# Side-chain changes in a minibinder against a bacterial PIN domain

The surface this binder covers is a patch of helices and adjoining loops on a bacterial PIN domain-containing protein. It offers a mix of nonpolar side chains, charged groups and exposed backbone. The binder is a helical miniprotein of 70 residues.

Target sequence: MNGLLLDTHTFLWSLIADEKLSEKAKVLISNPEIPVYVSSVTFWEISLKSALGKLTLSPHTPEDLPAIAEHTMGFLTLPLEVEEAARFYHLPILHKDPFDRMLIWQAISRRLTLVTKDCQFSAYTQYGLSMIW

Starting binder sequence: FSEEDKRIARRLLELASQPNTPENRLKTLSFLFRWGIASKRMKKIYLELKDLSFSEIKIKAKEIYEEINQ

The two are predicted to dock like this:
Amino acid sequence: MNGLLLDTHTFLWSLIADEKLSEKAKVLISNPEIPVYVSSVTFWEISLKSALGKLTLSPHTPEDLPAIAEHTMGFLTLPLEVEEAARFYHLPILHKDPFDRMLIWQAISRRLTLVTKDCQFSAYTQYGLSMIW
Amino acid sequence: FSEEDKRIARRLLELASQPNTPENRLKTLSFLFRWGIASKRMKKIYLELKDLSFSEIKIKAKEIYEEINQ
């Protein structure tokens, strides 16, 4: 395991609603020896949903979040690399949300454990997804 | 206080004892932020410290270390 990747909800809950995290997620995310990653895909999803009026982050704006993740929360930001993006077509379409599928693909590609409450993602464990909650 | 709490308190004090720079202050506070995810006590301490100078944060980190390792 090369560390944790937070899905979008888990990232937001870590910032503004950590009571919504499972006890296992809390223990892992608070462990200083475990690197915790937040994907550029998560920041893109938040920015898009904010522009559509589907997400409000008062007092934060979407462009504040990468710096908050690194400097306030002590997380690492994870870029979506060109080759990684180009290889995404190998991931079967078992889930309709493309942001979720891209996060799953990054977790598989980078050998990260995805921290997610969504048990529907378990369909991807046969393709190498490691997930925890 | 657990053995893990003692390790975290020692690490916090180590971070707070680094040279007084904006980067080191942020590293110290982000460590405390993460600890606060799993500890309501440490979350309250983070909220008390996040607006203080690094010198004041170091004093508090030393107090926490001494309390936990008494």

On the target, the patch takes in helical residues such as Leu15, Asp18 and Lys26, a loop around Pro32, and the stretch from His71 to Phe75. The binder meets it mainly with its second helix. Each round makes a mutation in the template, meaning the best design so far, and compares the two. All structures and binding effects described here are predicted by computation, and none has been measured.

Round 1. Gly36→Lys is predicted to leave binding about the same. In the binder's second helix, Gly36 only grazes target Asp18. Lysine forms a salt bridge with that aspartate, but binder Lys43 loses its own bridge to it. One charge pair seems simply to replace another, and the template keeps glycine.

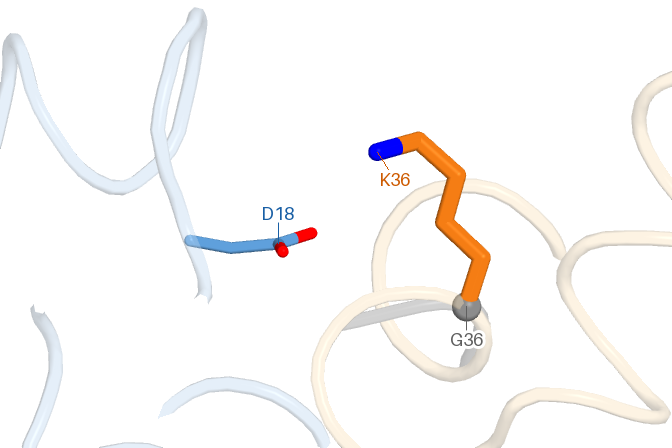
Gly36→Lys near target Asp18, with the old residue in gray, the new side chain in orange and the target in blue. These views use one predicted model apiece and draw its polar contacts as dashes; the text goes by what most predictions agree on, which may be fewer bonds.

Round 2. With Phe33→Gln, predicted binding is much weaker. Phe33, also in the second helix, rests against target Leu15, Thr72 and Met73, whereas the glutamine variant has no reliable placement on the target. A polar amide probably cannot make up for the ring's broad contact with this largely nonpolar patch.

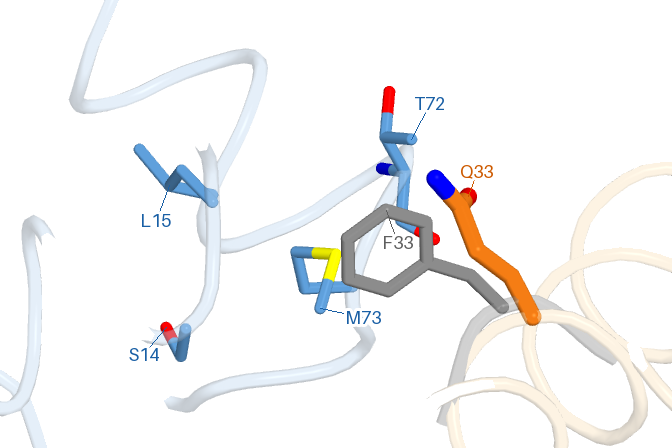
Phe33→Gln beside target Ser14, Leu15, Thr72 and Met73.

Round 3. Phe33→Ser is predicted to diminish binding sharply, and no convincing complex emerges. Serine is small and polar, so it would likely leave empty most of the space that the ring fills beside target Leu15 and Met73.

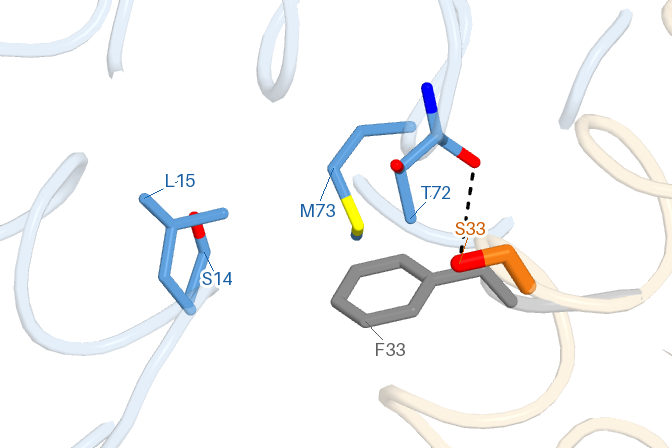
Phe33→Ser with target Ser14, Leu15, Thr72 and Met73.

Round 4. Phe33→Arg is predicted to be harmless, though no improvement. Arginine retains the contacts with target Thr72 and Met73 and trades packing against Leu15 for hydrogen bonds to the backbone of Ser14 and Leu15. Binder Ile37 also gains contact with target Met73. Arginine's long hydrocarbon stem and flat tip may stand in for part of the ring, with the new bonds making up the difference. The template keeps phenylalanine.

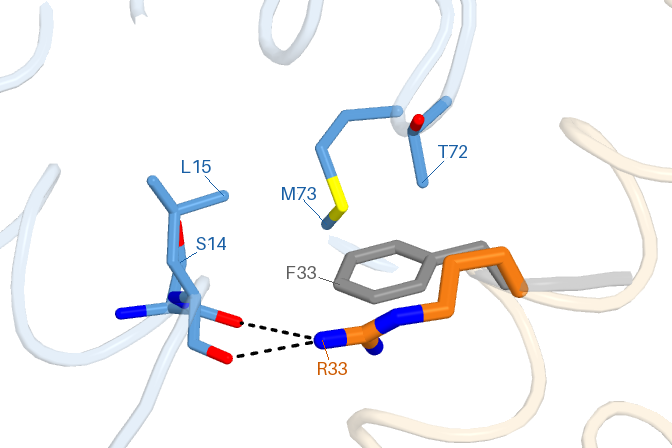
Phe33→Arg alongside target Ser14, Leu15, Thr72 and Met73.

Round 5. After Lys43→His, predicted binding is essentially unchanged. Lys43 reaches from the binder's third helix to pair with target Asp18, while the shorter, mostly uncharged histidine makes no lasting contact. That salt bridge therefore appears to contribute little, as is common for charge pairs that compete with water. Lysine stays.

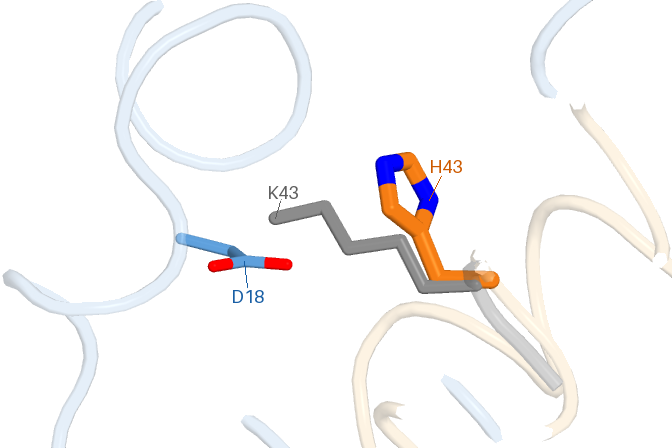
Lys43→His and target Asp18.

Round 6. Arg34→Tyr is predicted to be very harmful. From the second helix, Arg34 hydrogen-bonds to the backbone of target Ile29, Asn31, Ile34 and Gly74 while lying against Met73, Gly74 and Phe75. With tyrosine, the binder cannot be placed with confidence. Arginine's guanidinium group can donate hydrogen bonds in several directions at once, which a single hydroxyl on a rigid ring presumably cannot replace.

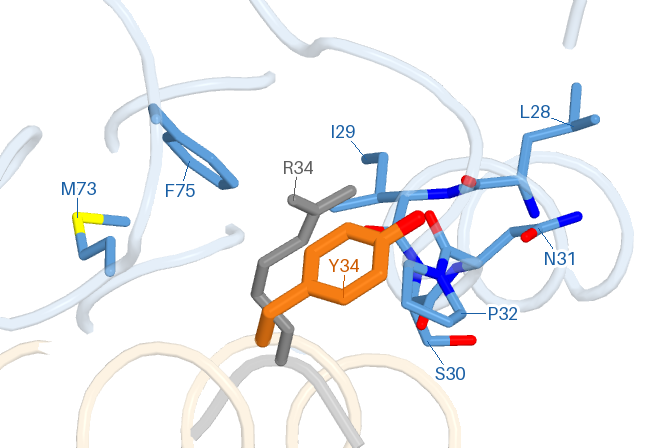
Arg34→Tyr, overlaid on the template's pose, with target residues including Ile29, Asn31, Met73 and Phe75.

Round 7. Predicted binding is far weaker with Arg34→Thr, and the binder's position becomes uncertain. Threonine can form hydrogen bonds, but it is probably too short to reach the target backbone groups that arginine links together.

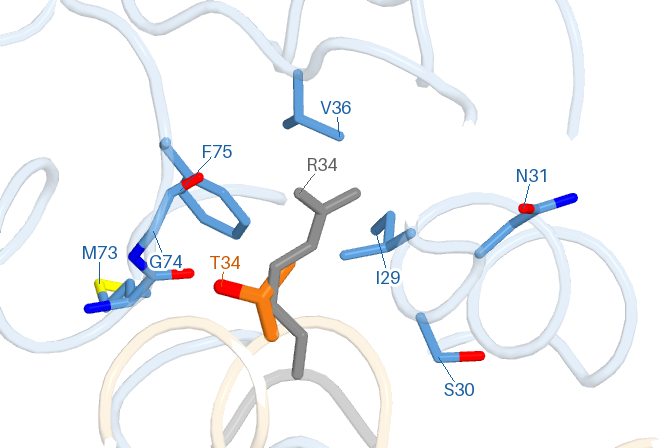
Arg34→Thr, superimposed on the template's pose, with target residues including Ile29, Asn31, Met73 and Gly74.

Round 8. Phe33→Asn is predicted to diminish binding greatly. No dependable arrangement replaces the one in which the ring meets target Leu15, Thr72 and Met73. Like glutamine, asparagine seems to offer neither phenylalanine's nonpolar surface nor arginine's reach to the backbone.

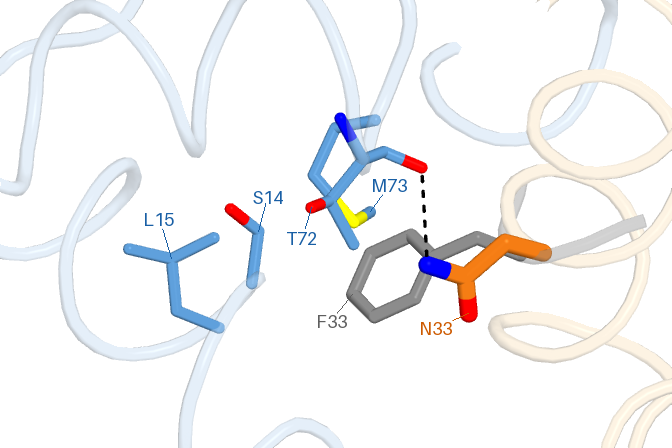
Phe33→Asn next to target Ser14, Leu15, Thr72 and Met73.

Round 9. Lys40→Glu makes predicted binding much weaker. Lys40, in the binder's third helix, has no persistent contact with the target, yet the glutamate variant lacks a well-defined binding position. Direct contacts do not explain this. Reversing the charge might disturb longer-range electrostatics or the binder's own fold. The starting design remains the template.

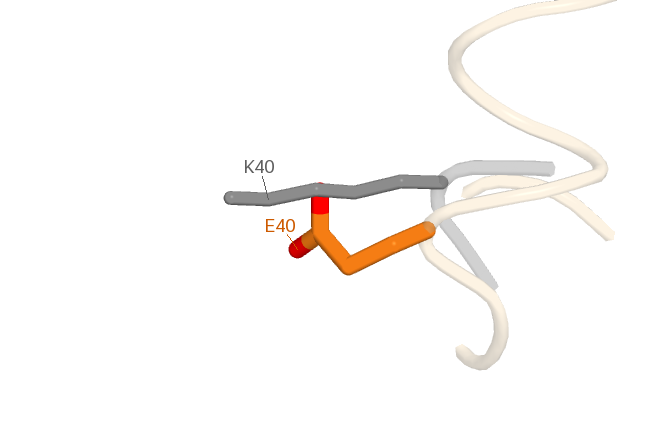
Lys40→Glu, with no target residue near enough to be drawn.

Round 10. Ala38→Asn is predicted to boost binding. In the second helix, Ala38 touches only target Lys26; asparagine keeps that contact and extends to Val27. The gain plausibly comes from a larger side chain covering more of this target helix. Asn38 enters the template.

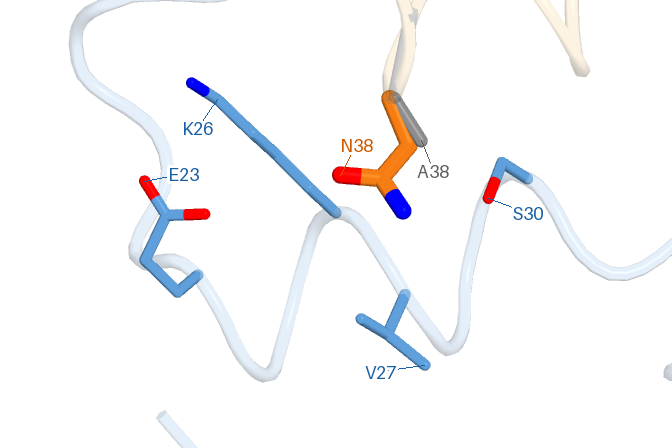
Ala38→Asn with target Glu23, Lys26, Val27 and Ser30.

Round 11. Phe33→Ile is predicted to be strongly harmful, leaving no trustworthy model of the complex. Isoleucine is nonpolar, so hydrophobicity alone appears insufficient here. Its shorter side chain, branched close to the backbone, may be unable to span target Leu15, Thr72 and Met73 as the ring does.

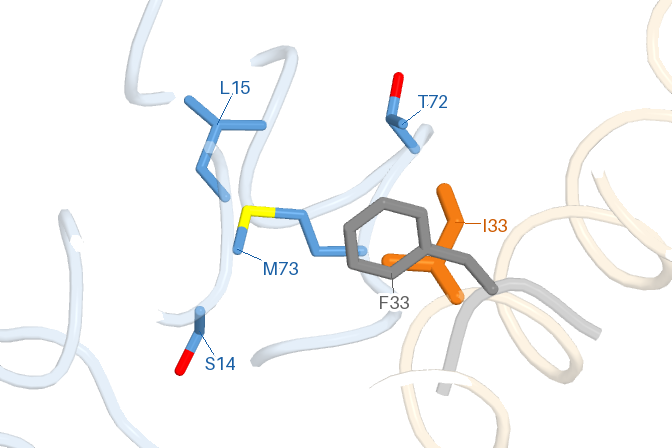
Phe33→Ile, overlaid on the template's pose, near target Ser14, Leu15, Thr72 and Met73.

Round 12. With Pro22→Glu, predicted binding is stronger. Neither residue makes sustained contact with the target, so the interface offers no direct explanation. The position lies early in the binder's second helix, where glutamate might stabilize the helix or favorably shift the binder's charge. Glu22 is carried forward with Asn38.

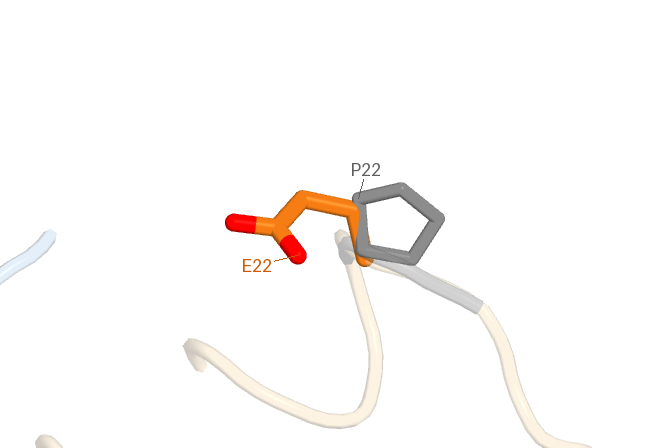
Pro22→Glu, with no target residue close enough to appear.

Round 13. Phe31→Asn is predicted to be helpful. Both side chains, in the second helix, touch target Pro32, but the surrounding contacts change. Binder Arg34 now also meets target Ser30 and Pro32, and binder Trp35 reaches Pro32, while binder Asn38 loses target Val27. Removing the bulky ring may let its neighbors settle closer to the loop. The template takes on Asn31.

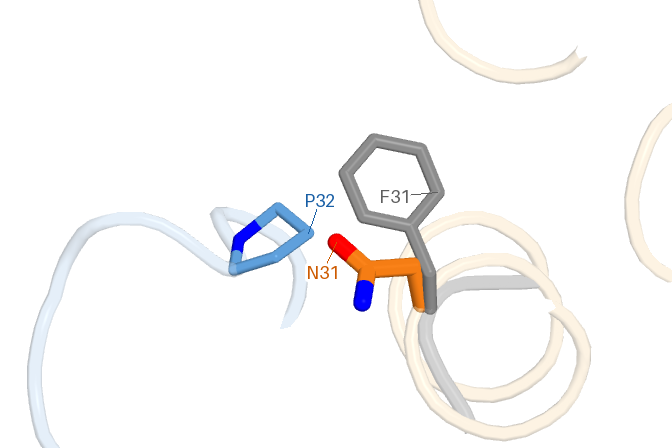
Phe31→Asn beside target Pro32.

Round 14. Arg34→His is predicted to diminish binding severely. In this template, arginine holds its backbone hydrogen bonds and nestles among target Ser30, Pro32, Val36, Met73, Gly74 and Phe75. The histidine variant finds no reliable fit, probably because its compact ring has too little reach and too few hydrogen-bond donors. Arginine is retained.

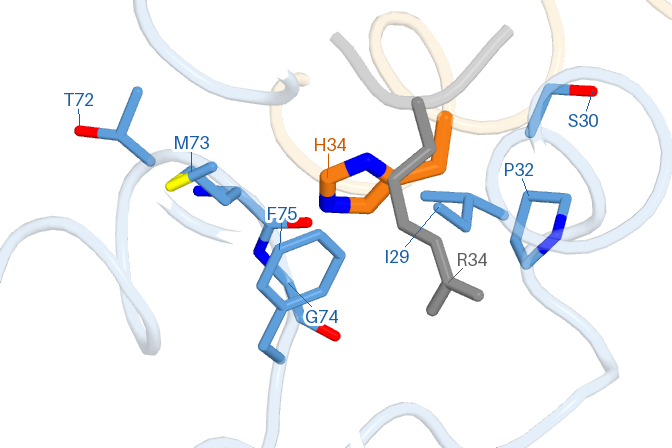
Arg34→His, laid onto the template's pose, with target residues including Ile29, Pro32, Met73 and Gly74.

Round 15. Predicted binding is far weaker after Phe33→Leu. The ring's contacts with target Leu15, Thr72 and Met73 give way to an uncertain placement. Leucine often substitutes well for phenylalanine, but here, like isoleucine, it may lack the necessary length and flatness.

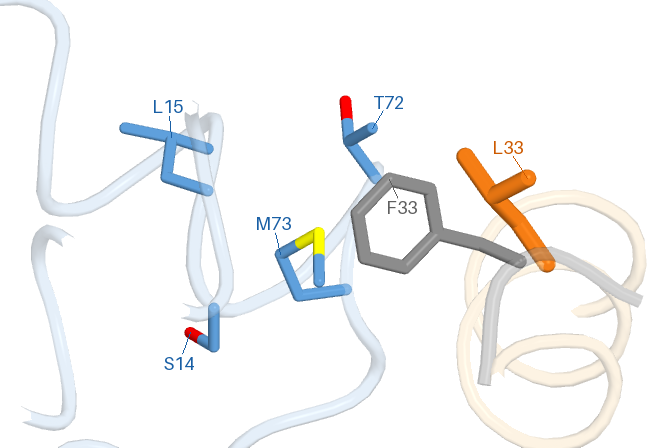
Phe33→Leu among target Ser14, Leu15, Thr72 and Met73.

Round 16. Phe33→Tyr is predicted to be very harmful. Tyrosine still touches target Thr72 and Met73 but loses Leu15, and the interface rearranges. Binder Arg11 gains target Pro32, while binder Ser30 meets target His71 and hydrogen-bonds to the backbone of target Glu70. Binder Leu26, Asn31 and Arg34 lose their contacts with target His71, Pro32 and Ser30, respectively. The added hydroxyl may fit poorly and shift the binder, since a rigid ring cannot bend as arginine can. The template is unchanged.

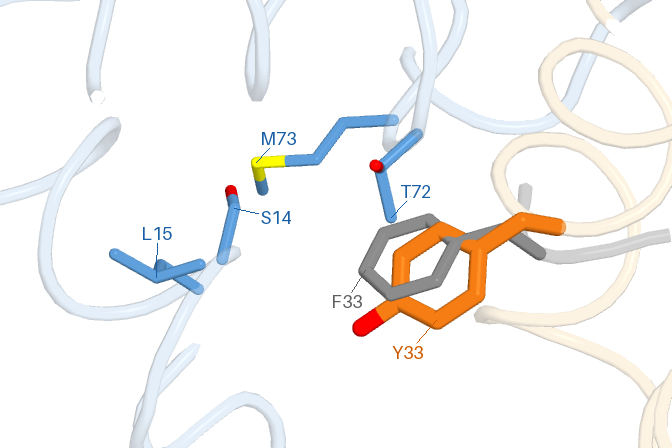
Phe33→Tyr with target Ser14, Leu15, Thr72 and Met73.

The best design in the series carries Pro22→Glu/Phe31→Asn/Ala38→Asn, and its predicted binding is much stronger than that of the starting design, with a confidently modelled interface.

Final binder sequence: FSEEDKRIARRLLELASQPNTEENRLKTLSNLFRWGINSKRMKKIYLELKDLSFSEIKIKAKEIYEEINQ

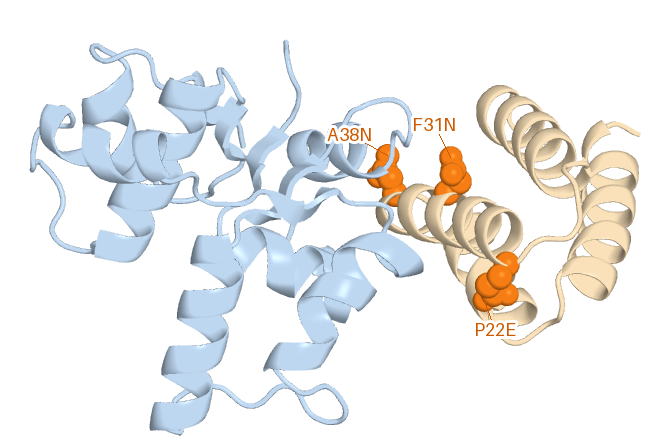
The final complex, with the target in pale blue, the binder in pale orange and the side chains of Pro22→Glu/Phe31→Asn/Ala38→Asn as orange spheres.

For this target, the predictions favor an interface built around binder positions 33 and 34. Position 34 calls for arginine, which bonds to the target backbone around Ile29, Asn31, Ile34 and Gly74. Position 33 needs a side chain that engages target Leu15 as well as Thr72 and Met73, which phenylalanine does through packing and arginine does about equally well with help from backbone hydrogen bonds.

Around that core, the predictions prefer asparagine at binder position 31, facing target Pro32, asparagine at 38, facing target Lys26, and glutamate at 22, away from direct contact. Binder Leu26, Trp35 and Ile37 add packing but are untested, and the salt bridge to target Asp18 appears optional. The predictions argue against tyrosine, threonine or histidine at 34; serine, asparagine, glutamine, isoleucine, leucine or tyrosine at 33; and glutamate in place of binder Lys40.